A cysteine sits beside a phenylalanine in a loop of sarcosine oxidase subunit gamma from Sphingomonadales. That loop and the nearby strands form the site for a 69-residue minibinder. All structures and binding changes here are computed predictions, with nothing measured.

Target sequence: MIDAPVAFTMAPAGDVIALDLWDAAPPETASGMRMLQVEPRRWWLIGASAQGGALAALVGHTGALTPIGGGLTRSVLTGAGWRQLLTISGCFDVEDPRFGVGRIAATTLHHVPVWIAPTGDETCEVYLANSYAATLNDLWSRCVTGQGGPS

Starting binder, our first parent sequence: MIKFAGKEFDSLEELLEYYDIDEEELEPKSDNKYEYILEDDGTEFDYRLMKTEDGKWVLHSLTYDKDDN

The predicted pose of the binder on its target:
């Protein structure tokens, strides 16, 4: 049940770079950027394309940088009900109190693969492949219009 | 290499091989669910290996702060 306000938008994800490192921690210069560790030895850098060349030079042969944002949609959820929207959409454990800002989860919402990254107490970003954007948009539009439940 | 993309596997064994997870490190939760926890660079990864209604296996991940920073 969603009993708190929630809204969402959908837009191209834009500037998202995947950083893979074969060994250890990211370079010190990357720590000043918005980073989300999505897998062991793999981070997403959000909004970092202006520093991409300098970062690629520092990484060199110890890893790889891959622009991935062109294939992704970013949905921004706003409102106190954002965790509830994800829960009714099938997210398996978005209410865990350890899962918060600066972290990212990879899961499915009704068979749609998504990455979920909280950005504040009442805000969250959801990333998904462009091909699934219409499906998720339709699902969530029905949830937030006050119809209750999926459809 | 992109490891997560909502991939479905015909068996748990194929999932484990794809992600290079040792079967011995799994914690069984049910016939349809296993948990695998690891840490990297201050992040705890809670991987949940779950069987779908169609009999496929999917890996989900949830990340947590290892430290309170």

## Mutant 1

We begin with M1G+D41L+M50Q+H60S. In the binder, M1 only grazes the target, D41 rests on target W43, M50 has no steady partner, and H60 hydrogen-bonds to target T107. The mutant is predicted to bind far more tightly and becomes the parent sequence.

Binder Q50 now hydrogen-bonds to the backbone of target C91, S60 both bonds to and nestles against target T107, and L41 lies against target R41. The new backbone bond plausibly helps, though no substitution is tested alone.

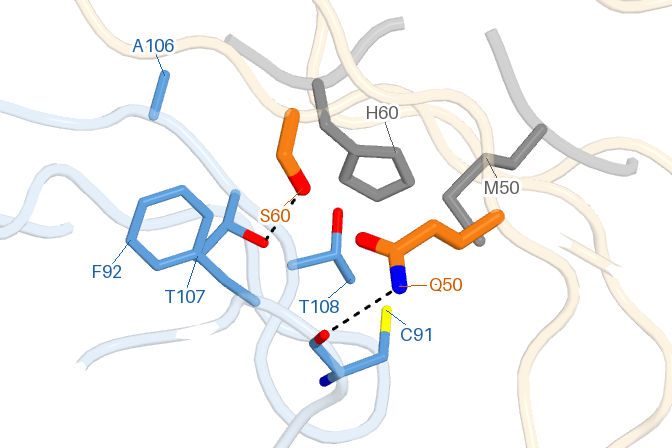
H60S and M50Q near target C91 and T107, with old side chains gray, new ones orange and target residues blue. The close-ups each come from a single predicted structure, whose polar contacts are dashed; a bond that most other predictions lack is treated as absent in the text.

## Mutant 2

L41G+R48Q+S60F+S61K changes binder residues that touch target R41, F92 and D96, T107, and A106, respectively. This variant is expected to bind far less tightly than the parent sequence.

The binder shifts. Its K61 gains a salt bridge to target E39, but G41 and Q48 make no lasting contacts, which may outweigh that gain.

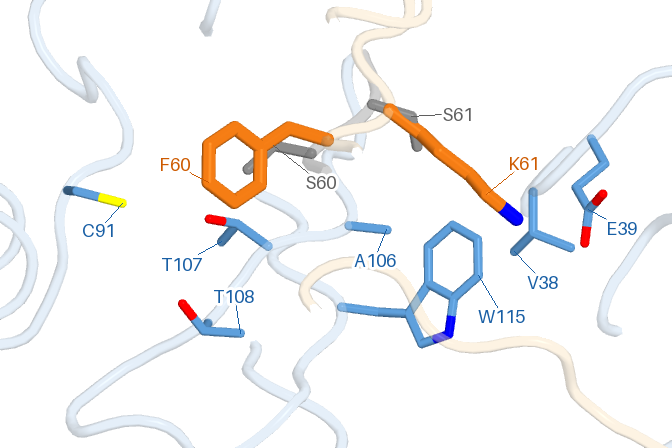
S61K and S60F near target E39, C91, A106 and T107.

## Mutant 3

K3H+F4Q+F45Y+R48N alters both of the binder's contacting phenylalanines: F4 lies against target A106, T107, P113 and W115, and F45 against target Q37, E39 and P40. Binder K3 meets target E39, while R48 pairs with target D96. The variant shows much poorer predicted binding.

No reliable pose emerges, so blaming lost nonpolar packing is only a guess.

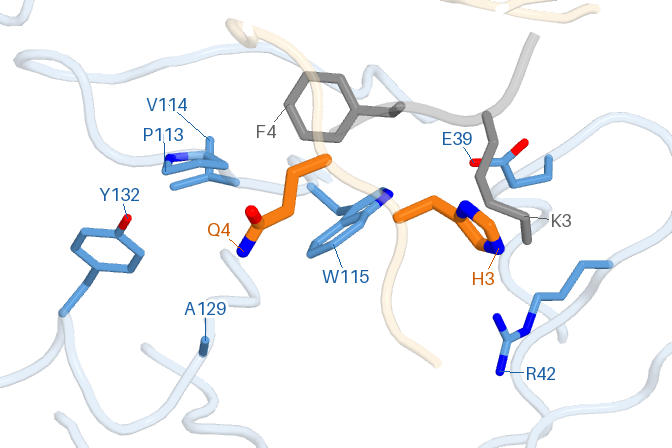
F4Q and K3H near target E39, P113 and W115.

## Mutant 4

D40Y+F45K+Q50W+Y64D replaces, in order, a salt bridge to target R41, a ring against target P40, and hydrogen-bonding partners of target C91 and R98. Compared with the parent sequence, its modelled binding is judged far worse.

The binder cannot be placed with confidence. Exchanging two contacting rings for charges may be part of the trouble.

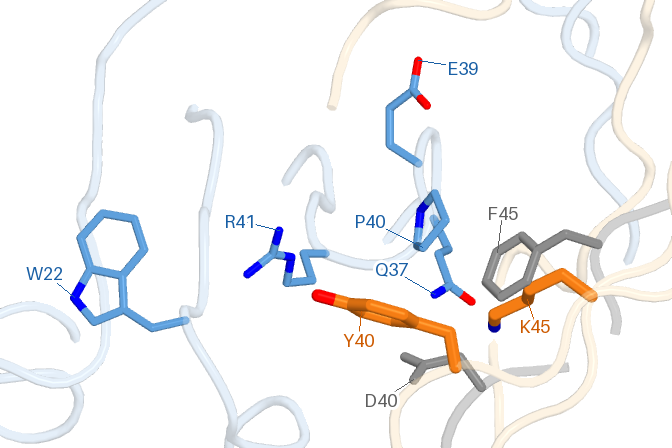
D40Y and F45K near target Q37, P40 and R41.

## Mutant 5

A5I enlarges a binder loop alanine that has no steady target contact. This substitution is predicted to weaken binding greatly.

There is no dependable pose, so contacts cannot explain the loss.

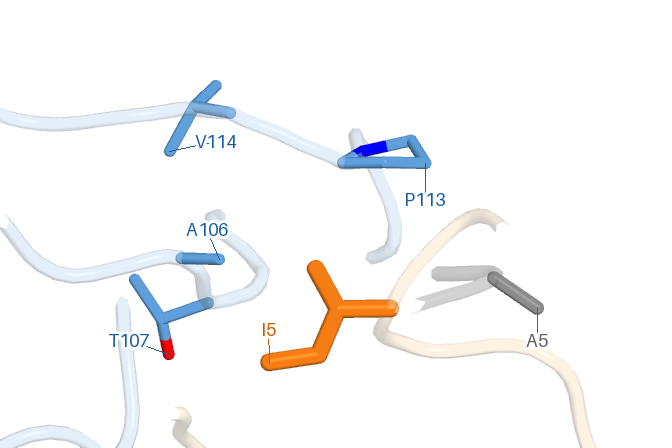
A5I near target A106, T107 and P113.

## Mutant 6

In F4H+V58H+L62R+D68W, binder F4 starts on the patch around target W115, and L62 against target F92, R98 and F99. Binder V58 skims the surface, and D68 pairs with target R103. Grafting these onto the parent sequence sharply loosens its predicted grip.

Binder H4 hardly reaches the target, W68 loses the salt bridge, and R62 bonds to the backbone of target D93 but leaves target F99. Polar side chains may suit these nonpolar patches poorly.

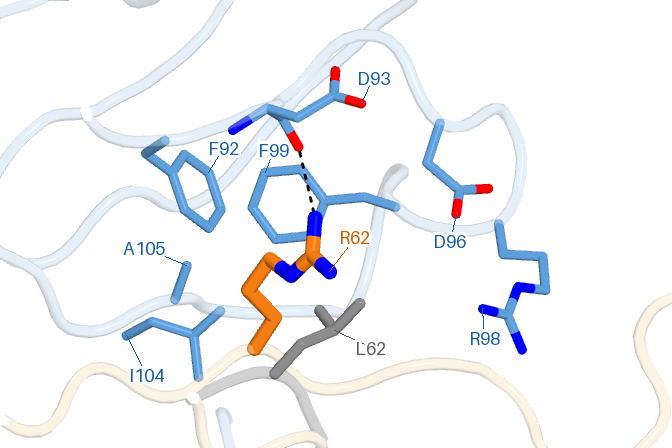
L62R near target F92, D93 and F99.

## Mutant 7

Next is T43H+F45S+D54Q+S61M. Binder T43 and D54 make glancing contacts, F45 covers target Q37, E39 and P40, and S61 shares a backbone hydrogen bond with target A106. The complex is predicted to hold less tightly than the parent's.

Binder M61 reaches target V38, E39 and P40, and H43 finds target P26, but S45 scarcely meets target P40. The added contacts apparently fail to replace the ring.

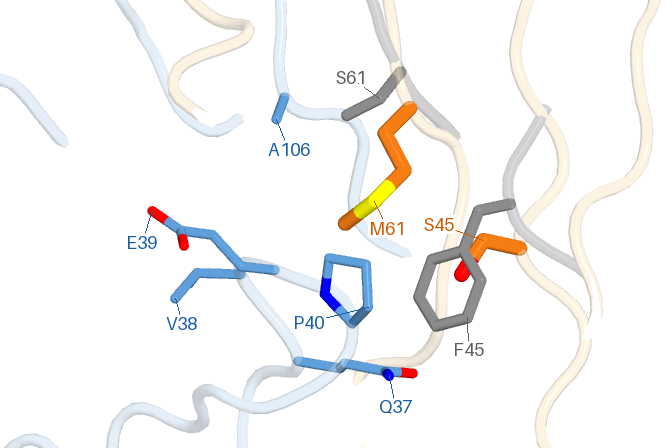
S61M and F45S near target Q37, V38, E39 and P40.

## Mutant 8

E35D+L41H+S61E+L62G affects a faint contact with target R98, packing on target R41, the backbone partner of target A106, and the leucine against target F92 and F99. Together, these substitutions are expected to leave binding far weaker.

No trustworthy pose results. Glycine at binder position 62 could both remove packing and destabilize its strand.

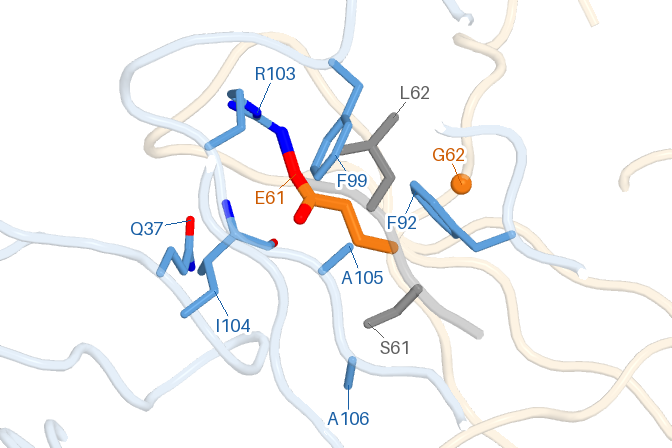
S61E and L62G near target F92, F99 and A106.

## Mutant 9

Y64Q replaces a binder tyrosine that hydrogen-bonds to target R98 and leans on target R98 and R103. The variant shows poorer computed binding.

Glutamine keeps the hydrogen bond but loses the packing on target R103, suggesting that the ring supplies something a polar group cannot.

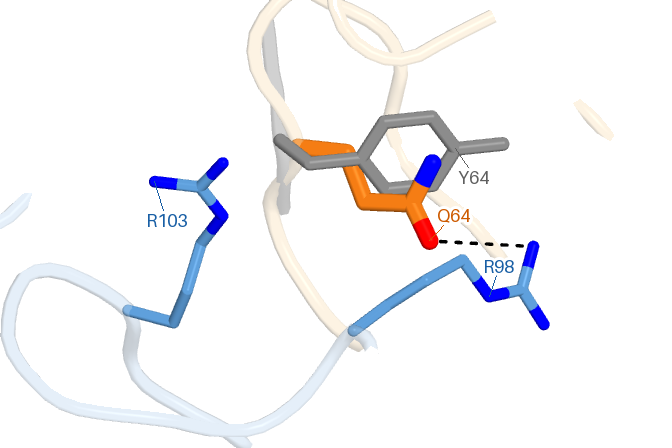
Y64Q near target R98 and R103.

## Mutant 10

K3G+D40Y+R48K+D65Y changes a contact with target E39, salt bridges to target R41 and D96, and a light touch on target R103. Against the parent sequence, its predicted binding is judged much worse.

The pose is too uncertain to show why. D40Y also appears in mutant 4, but neither mutant isolates it.

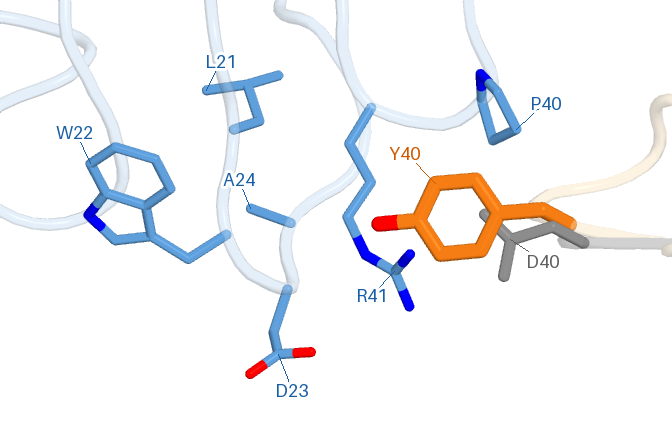
D40Y near target P40 and R41.

## Mutant 11

In D40S+Y47Q+S60D+Y64A, binder D40 starts paired with target R41, Y47 brushes target P40, S60 bonds to target T107, and Y64 lies on target R98 and R103. The combination is predicted to weaken binding severely.

The pose moves. Binder D60 keeps its hydrogen bond, but S40 loses the salt bridge and A64 most of its contact, both plausible costs.

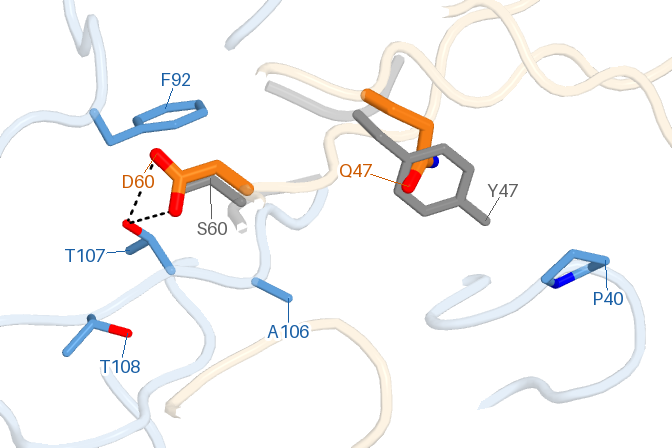
S60D and Y47Q near target P40, F92 and T107.

## Mutant 12

G6A+L41R+R48Q+Q50Y alters a binder glycine grazing target P113, along with the partners of target R41, F92 and D96, and C91. Adding these to the parent sequence greatly loosens its modelled grip.

Binder R41 bonds to the backbone of target P40 but sits near the target's own R41, inviting repulsion. Losing the packing on target F92 and the bond to target C91 may also hurt.

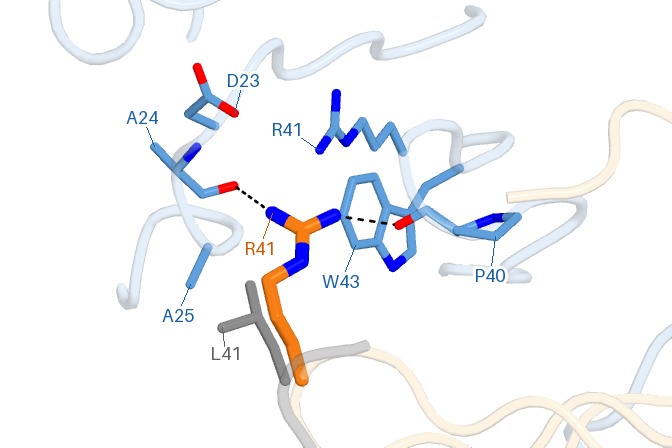
L41R near target D23, P40 and R41.

## Mutant 13

I2V+E8K+S61V+Y64H follows. Binder I2 is peripheral, E8 hydrogen-bonds to target H111, S61 pairs with target A106, and Y64 contacts target R98 and R103. The resulting complex is predicted to be far weaker than the parent's.

Binder V61 and H64 preserve their contacts, while K8 loses the hydrogen bond. That makes the charge reversal a suspect, though an unproven one.

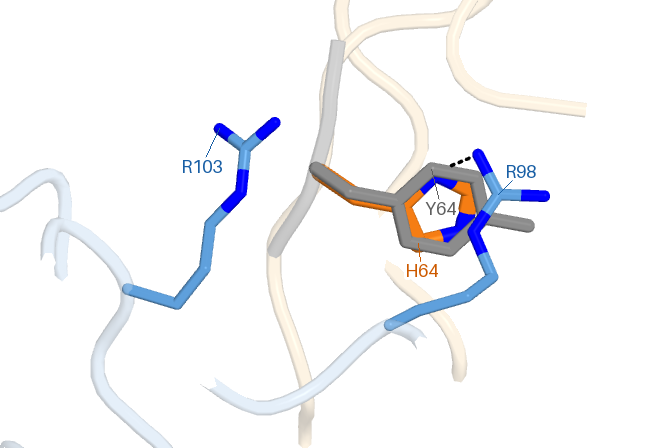
Y64H near target R98 and R103.

## Mutant 14

A5I+L26T+S61I+Y64F changes two binder residues without steady contacts, the backbone partner of target A106, and the tyrosine bonded to target R98. This variant is expected to bind more tightly, and it becomes the parent sequence.

The binder settles differently. Its F64 gives up target R98, stays against target R103 and gains a backbone hydrogen bond with target Q37. Binder I5 rests on target A106, and I61 keeps its backbone bond. Since A5I alone fares badly, its effect seems to depend on the accompanying substitutions or the new pose.

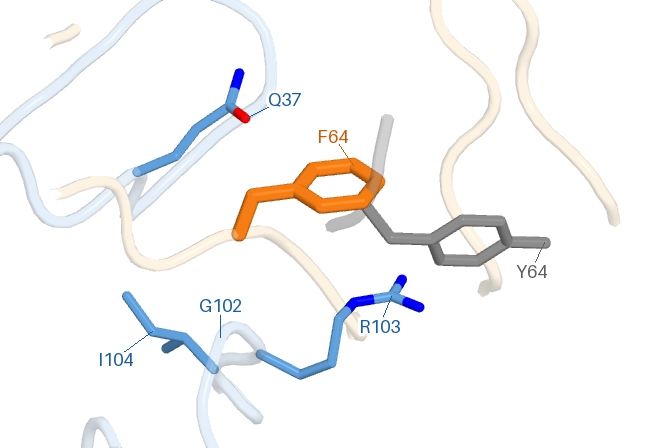
Y64F near target Q37 and R103, with the old binder laid onto the new pose.

## Mutant 15

R48I replaces a binder arginine that touches target F92 and forms a salt bridge with target D96, close to the like charge of target R98. The variant shows better predicted binding and is carried forward as the parent sequence.

Isoleucine retains only the contact with target F92. Keeping that packing without the repulsion probably outweighs the salt bridge. Glutamine, in mutants 2 and 12, also removes the charge but loses the packing.

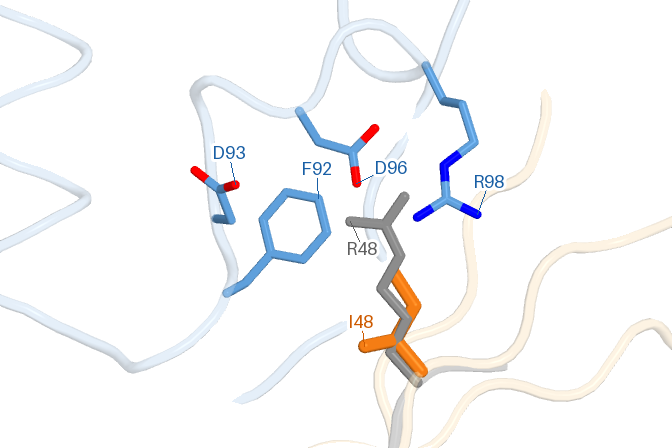
R48I near target F92, D96 and R98.

## Mutant 16

In G6D+F45Y+L62A+D65V, binder G6 starts near target P113, F45 on target Q37 and P40, and L62 among target F92, R98, F99 and A105. Binder D65 forms a salt bridge with target R34 and a backbone bond with target G102. Set against the parent sequence, its computed binding is judged far worse.

The pose changes. Binder Y45 adds a hydrogen bond to target Q37, but A62 no longer reaches target R98 or F99, and V65 makes almost no contact. Those losses likely dominate.

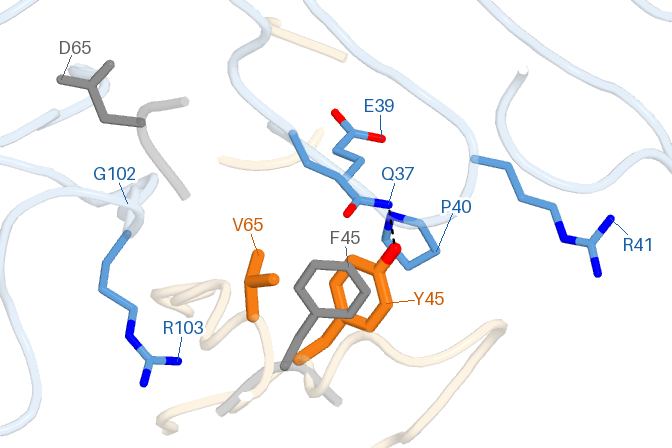
D65V and F45Y near target Q37, P40, G102 and R103, with the old binder laid onto the new pose.

## What this target wants

The best design is mutant 15, which carries M1G+A5I+L26T+D41L+R48I+M50Q+H60S+S61I+Y64F and is predicted to bind far better than the start.

Final sequence: GIKFIGKEFDSLEELLEYYDIDEEETEPKSDNKYEYILEDLGTEFDYILQKTEDGKWVLSILTFDKDDN

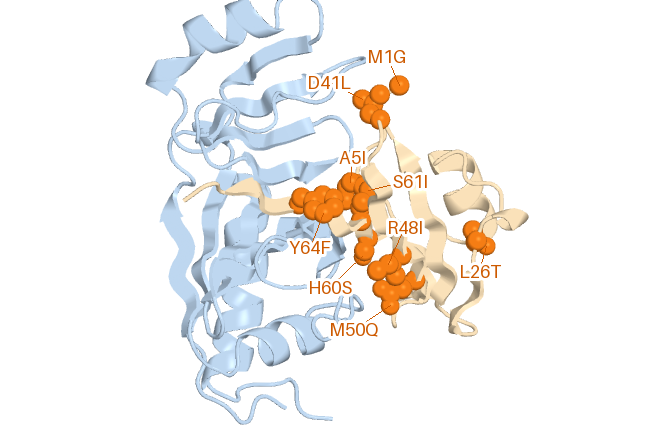
The final complex, with the target pale blue, the binder pale orange and side chains that differ from the start as orange spheres.

The predictions favor a binder strand, positions 61 to 66, that hydrogen-bonds to the backbone of target M35, Q37, G102, I104 and A106. Around it they favor nonpolar side chains: binder I48 and L62 against target F92, and aromatic rings at 45 and 64 against target P40 and R103. Single substitutions support the choices at 48 and 64, while the rest is inferred from combinations.

The favored polar contacts join binder Q50 to target C91 and S60 to target T107, with acids at binder positions 8, 40 and 65 facing target H111, R41 and R34. The predictions argue against shrinking binder residues 45, 62 or 64, giving up those acids, or placing positive charge beside target R41 or R98.